# Side-chain swaps in a minibinder against a DUF6265 family protein

The target is a DUF6265 family protein from Ekhidna sp.

Target sequence: MMKKSILIVFGLFFAHFSFSQAMEDFKWLEGKWERQNVRPGTTAFEVWERTSDGYSGLGISMRGADTTFVESLALVEKDETIYYVANVSSNAEPTYFKVTEISKTGFESENPQHDFPKKIQYFLEGEKLTAVISAGEKTMGFIFKKMN

Starting binder sequence: MKKEKYEYTFIIKNEKGEALEEFTMTLTEEDMDEMLEFLLEYAEQLYDNPTVEIRDKDGESLKER

The predicted pose of the binder on its target:
């Protein structure tokens, strides 16, 4: 029955396209995002840019005109797996979180070997971006609005 | 175990010494110091003049910044 063989091949082809499309599913992340849940006098941003390897991000916190914290972020593809990568500027070793869920408006990444966080989630609702880091029941939420 | 992990409790406090948030984690000593720096920045974004205290599994205060 030729029909069964055709369906199997078509299904495999769709799976490969899904992997190829995965990094494009993060395009909504591009831009500058201003943190909303901060006290007066604090300003914080995340800035995301497309790169040849995926996306590069930068987290910046300021008090007045003074930069108080900088973190390098990335989404990179390695061996058909996407990783969320975080590196605090004062440390040499980055931390990798495997992306385990991707939607058109969010993603979830995990590193069970890391003590905190073990999970990092981003999700978009209109122009509101929420990042949540967690380990079990312990969570910290970061709420951003798109700039310009 | 080549790099020992210990249970630490991190307590974010306000100026009056009142607890605002609490996090318990099992970490190496090196990762405990890195977590302290992260929590100090996190707390500074949310609260006026916060401190972070670290206690061991027995509740004994190890440091506060």

All structures and binding outcomes described here come from computation, and none is an experimental measurement.

## A43G

The first mutant replaces Ala43, in the binder's first helix, with glycine. In the starting design, which serves as the initial reference, this alanine has no lasting contact with the target.

The swap is predicted to stabilize the complex, and the mutant becomes the reference. Gly43 makes no lasting contact either, so the contacts do not explain the gain. One possibility is that losing the methyl group lets the helix settle differently near the binder's Tyr42, Glu44 and Gln45, which do reach the target.

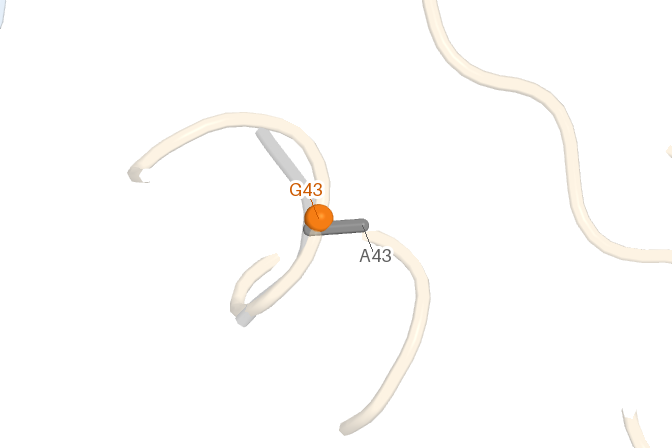
A43G, with no target residue near enough to draw; in the close-ups, the old side chain is gray, the new one orange and target residues blue. Each close-up shows one of several predicted models, with close polar atoms joined by dashes; the discussion ignores those that don't recur across predictions.

## F23Y

Phe23, on the binder's second strand, rests against the target's Met140. Tyrosine keeps the aromatic ring and adds a hydroxyl at its tip.

This mutant is predicted to destabilize the complex, and Phe23 stays. Tyr23 still lies against Met140 but gains no hydrogen bond to the target. A plain ring probably suits the nonpolar methionine better, since a hydroxyl is costly to shield from water without a partner.

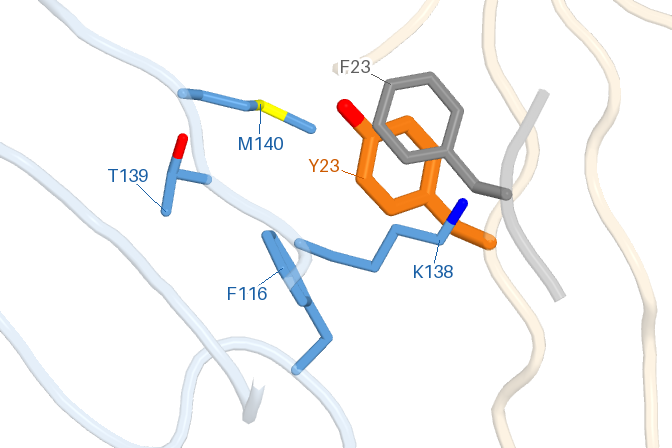
F23Y beside the target's Phe116, Lys138, Thr139 and Met140.

## E22I

Glu22, on the same binder strand, only grazes the target's Lys138. The swap replaces its acidic side chain with a branched, nonpolar one.

A less stable complex is predicted, so the reference is unchanged. The mutant cannot be placed on the target with confidence, which leaves the contacts of Ile22 unknown. Glutamate may offer a loose attraction to the lysine that isoleucine cannot supply.

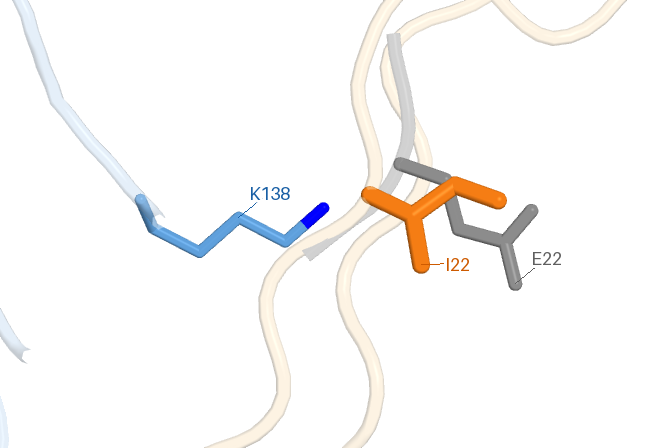
E22I near the target's Lys138.

## E44Y

In the binder's first helix, Glu44 forms a salt bridge with the target's Arg39, and the two are also linked by a hydrogen bond involving the backbone. Tyrosine puts a bulky, neutral ring in this position.

The swap is predicted to destabilize the complex severely and is discarded. No reliable bound arrangement emerges. Tyrosine cannot form the salt bridge, so the likely cause is the loss of a charge pair that holds the helix against the target loop carrying Arg39.

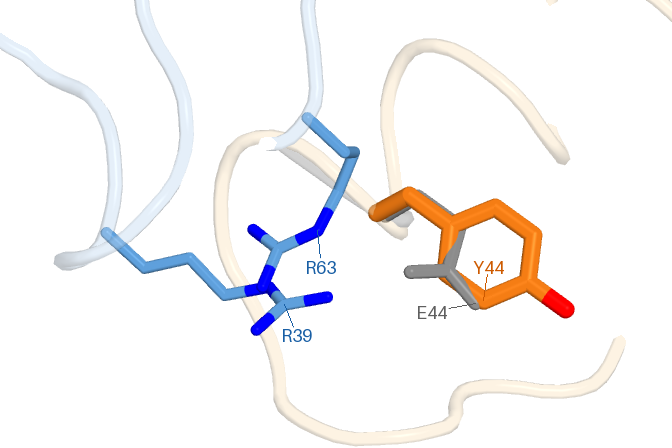
E44Y laid onto the reference pose, with the target's Arg39 and Arg63.

## Y42F

The binder's Tyr42 sits in the first helix and presses against Met140 and Phe142 on a target strand. Phenylalanine removes only its hydroxyl.

Prediction shows a strong destabilization of the complex, and Tyr42 is retained. The mutant's position on the target is uncertain. The listed partners of Tyr42 are both nonpolar, so they do not account for the loss. The hydroxyl may help orient the ring or support the binder's own fold.

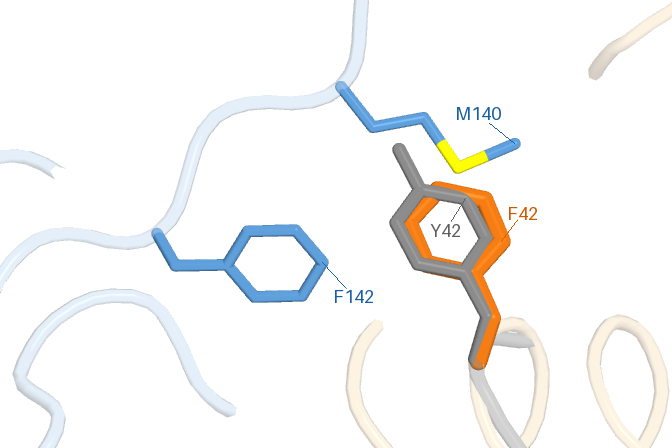
Y42F laid onto the reference pose, with the target's Met140 and Phe142.

## E41D

In the reference, the binder's helical Glu41 hydrogen-bonds to the target's Thr68 and lies against Phe69. Aspartate carries the same charge on a side chain one methylene shorter.

The mutant is predicted to destabilize the complex and is set aside. Asp41 keeps the contact with Phe69 but loses the bond to Thr68, while the binder's Leu39 comes to touch the target's Met140. The shorter side chain probably cannot reach the threonine, and aspartate is also less favorable in a helix. The new leucine contact does not appear to compensate.

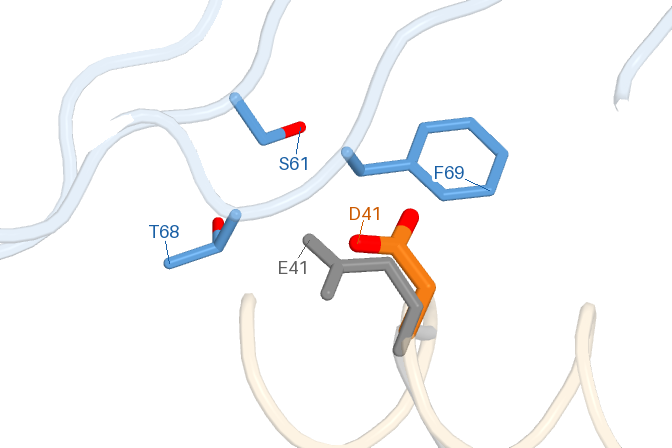
E41D with the target's Ser61, Thr68 and Phe69.

## E60N

Glu60 lies in a binder loop and has no persistent contact with the target. Asparagine shortens the side chain and removes its charge.

The predicted stability of the complex is essentially unchanged, and the reference keeps Glu60. Asn60 also stays clear of the target. Exchanging one polar residue for another away from the interface plausibly leaves little to gain or lose.

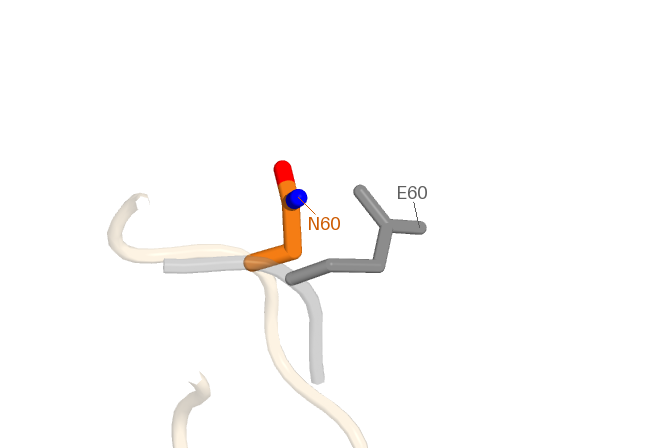
E60N, with no target residue near enough to draw.

## F23V

This mutant returns to the binder's Phe23, whose ring lies on the target's Met140. Valine is nonpolar and well suited to strands, but much smaller.

The swap is predicted to destabilize the complex greatly, so it is not kept. No dependable pose is obtained. Valine is probably too short to cover the methionine. Together with the tyrosine result, this suggests that the position needs both the reach of a ring and a nonpolar tip.

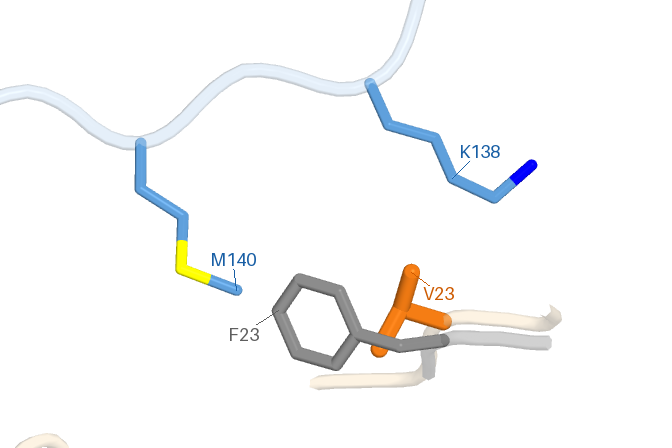
F23V with the target's Lys138 and Met140.

## Q45K

Gln45, in the binder's first helix, hydrogen-bonds to the target's Arg35 and Ser61 and rests against Thr42. Its backbone also bonds to the backbone of the target's Arg39. Lysine exchanges the neutral amide for a positive charge.

A far less stable complex is predicted, and Gln45 remains. The mutant has no well-defined placement on the target. A glutamine amide can both donate and accept hydrogen bonds, whereas the lysine ammonium group only donates. Lysine would therefore be expected to disrupt this network, as well as bringing a like charge toward Arg35.

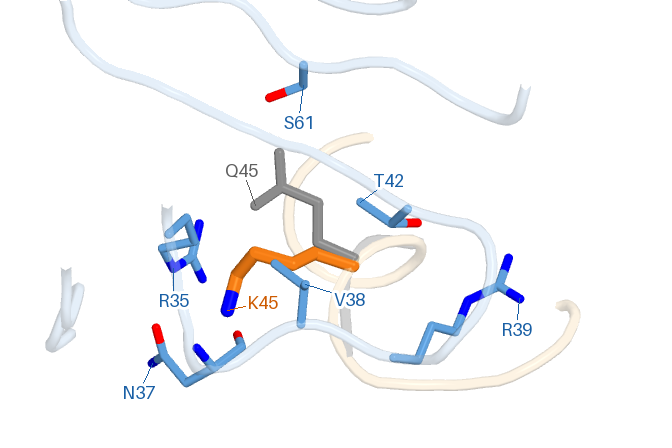
Q45K laid onto the reference pose, with the target's Arg35, Asn37, Val38, Arg39, Thr42 and Ser61.

## D31G

Asp31, early in the binder's first helix, sits close to Asp115 in a target loop. Glycine removes the side chain altogether.

This swap is predicted to stabilize the complex, making A43G+D31G the reference. Gly31 only brushes Asp115, but the binder's Thr28 gains a backbone hydrogen bond to that residue. The binder's Met25 now touches the target's Lys138, and the binder's Lys5 comes near the like-charged Lys118 of the target. Removing the aspartate probably ends a repulsion between acids and gives the target loop room to approach, outweighing the proximity of the lysines.

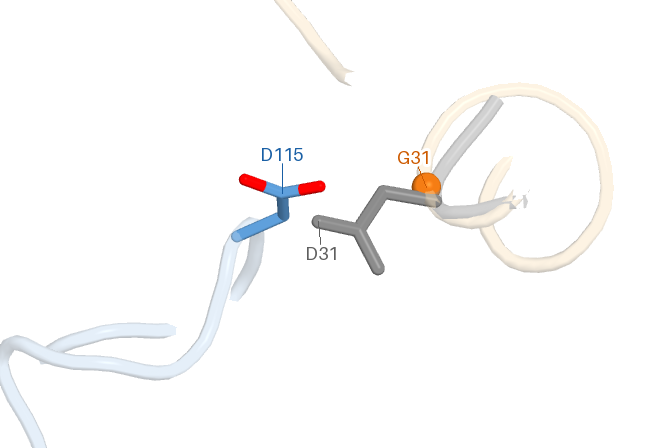
D31G near the target's Asp115, with the earlier binder laid onto the new pose.

## L27F

Leu27, on the binder's second strand, lies against the target's Asp115. Phenylalanine offers a larger, flatter nonpolar surface.

The complex is predicted to be greatly stabilized, and the reference becomes A43G+D31G+L27F. Phe27 keeps the contact with Asp115 and also reaches the target's Phe116, which the binder's Met25 and Met35 already touch. The ring likely fills out a hydrophobic cluster around Phe116, burying surface that leucine left uncovered.

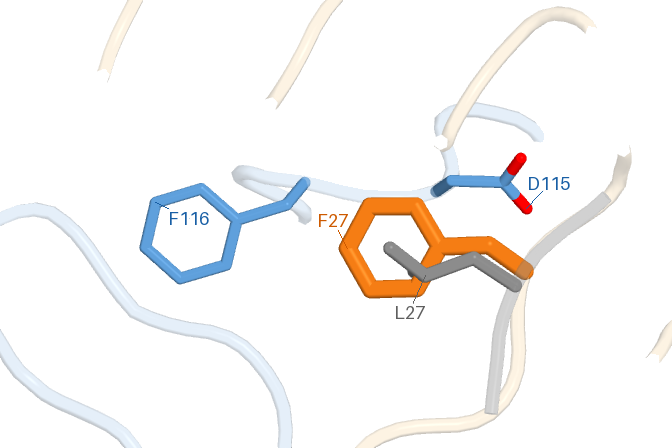
L27F with the target's Asp115 and Phe116.

## F23V on A43G+D31G+L27F

In the current reference, the binder's Phe23 contacts both Lys138 and Met140 of the target. Valine is tested again in this setting.

Here too the swap is predicted to destabilize the complex strongly, and it is dropped. This time the contacts can be read: Val23 touches Lys138 but no longer meets Met140. That supports the inference that valine lacks the necessary reach, and the added ring at position 27 does not seem to make up for it.

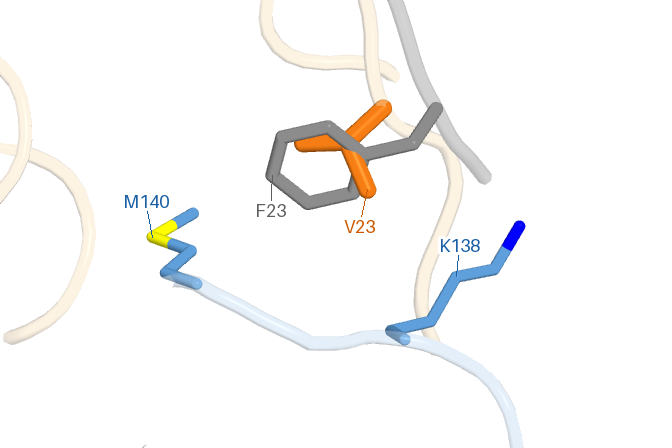
F23V in the updated binder, with the target's Lys138 and Met140.

## G31K

The binder's Gly31 makes only a glancing contact with the target's Asp115. Lysine introduces a long side chain with a charge opposite to that of the aspartate.

The mutant is predicted to destabilize the complex sharply, so Gly31 stays. Its bound arrangement is too uncertain to show whether a salt bridge forms. Because glycine fares better than both an acid and a base, charge alone cannot explain this position. A likelier reading is that a side chain here crowds the target loop.

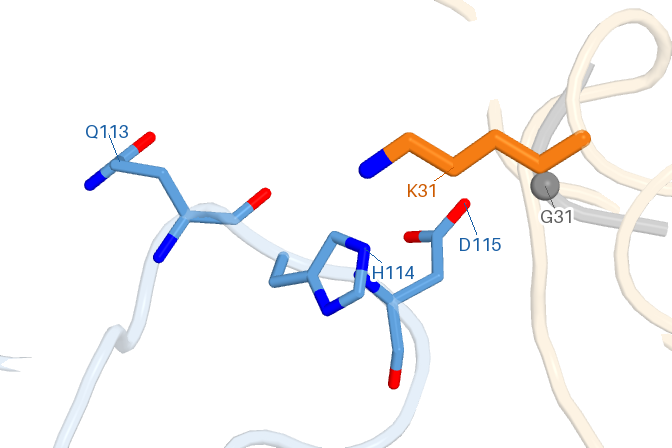
G31K laid onto the reference pose, with the target's Gln113, His114 and Asp115.

## Q45Y

The binder's Gln45 still bonds to the target's Arg35, Ser61 and the Arg39 backbone, and still rests on Thr42. Tyrosine is neutral and can hydrogen-bond, but it is larger and more rigid.

Marked destabilization of the complex is predicted, with a large loss relative to the reference, and the swap is rejected. The mutant cannot be positioned reliably. A hydroxyl at the end of a ring probably cannot reproduce the geometry of the amide. With both a charged and a neutral replacement faring badly, the site appears to select for glutamine's shape and bonding pattern.

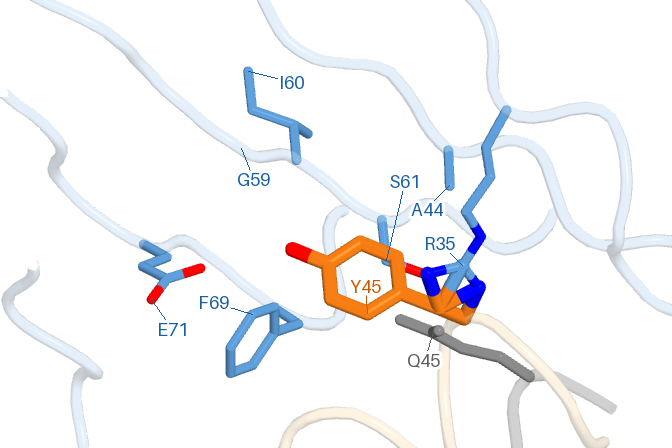
Q45Y with the target's Arg35, Ala44, Gly59, Ile60, Ser61, Phe69 and Glu71.

## L46K

Leu46, at the end of the binder's first helix, lightly touches the target's Arg35, Asn37 and Arg39. Lysine replaces its nonpolar branch with a flexible, positively charged chain.

The swap is predicted to destabilize the complex severely, and Leu46 is kept. Lys46 retains only a faint contact with Arg39. A positive charge is probably unwelcome beside these arginines, and the leucine may also help pack the binder's own helix.

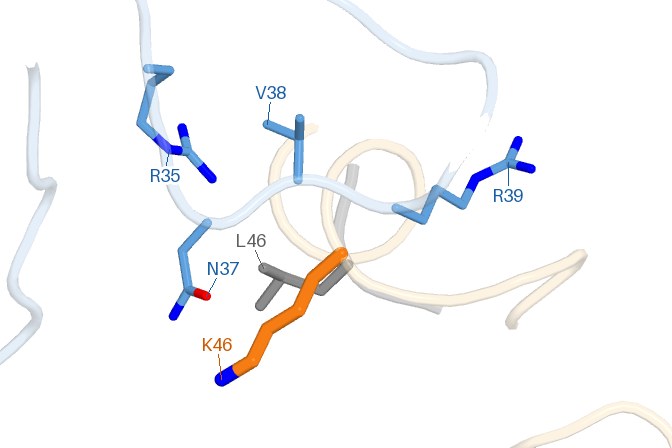
L46K with the target's Arg35, Asn37, Val38 and Arg39.

## F23Y on A43G+D31G+L27F

Tyrosine is now tested in the reference in which the binder's Phe23 lies against the target's Lys138 and Met140.

The prediction is for a greatly destabilized complex, a larger loss than this swap caused earlier, so Phe23 is retained. Tyr23 keeps the Met140 contact but loses Lys138. The hydroxyl again finds no bonding partner on the target and may shift the ring away from the lysine's hydrocarbon stem.

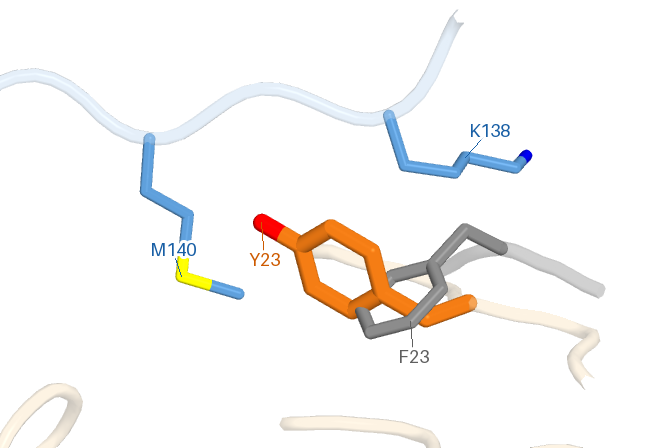
F23Y in the updated binder, with the target's Lys138 and Met140.

## Best design and what the predictions favor

The best design is A43G+D31G+L27F. It is predicted to form a far more stable complex than the starting binder, and its interface is modelled with confidence.

Final binder sequence: MKKEKYEYTFIIKNEKGEALEEFTMTFTEEGMDEMLEFLLEYGEQLYDNPTVEIRDKDGESLKER

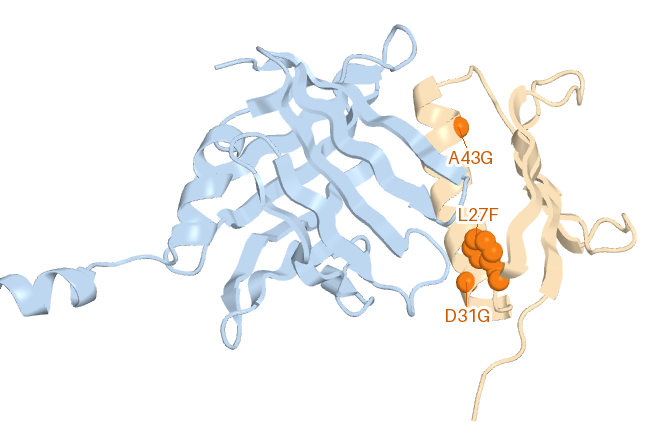
The final complex, with the target in pale blue, the binder in pale orange and the side chains that differ from the start as orange spheres.

The predictions favor large nonpolar side chains over the target's Phe116, Ile133, Met140 and Phe142. The binder's Phe27 joins Met25 and Met35 around Phe116, while Phe23, Phe38 and Tyr42 cover Met140 and its neighbors. The rings are not interchangeable: position 23 prefers phenylalanine to tyrosine or valine, whereas position 42 prefers tyrosine to phenylalanine.

Around the target's Arg35 and Arg39, the favored binder offers acids and a neutral amide. Glu44 and Asp48 pair with Arg39, Gln45 bonds to Arg35 and Ser61, and the helix end adds backbone hydrogen bonds. Glutamate is preferred to aspartate at binder position 41, and to isoleucine at position 22 near the target's Lys138. At the target's Asp115, the predictions favor leaving room with Gly31, while the binder's Thr28 and Lys5 supply hydrogen bonds and a salt bridge. Gly43 is also favored, for reasons the contacts do not reveal.

The changes to avoid, according to these predictions, are lysine at binder positions 45 or 46 near the arginines, tyrosine in place of Glu44 or Gln45, and an acidic or basic side chain at position 31.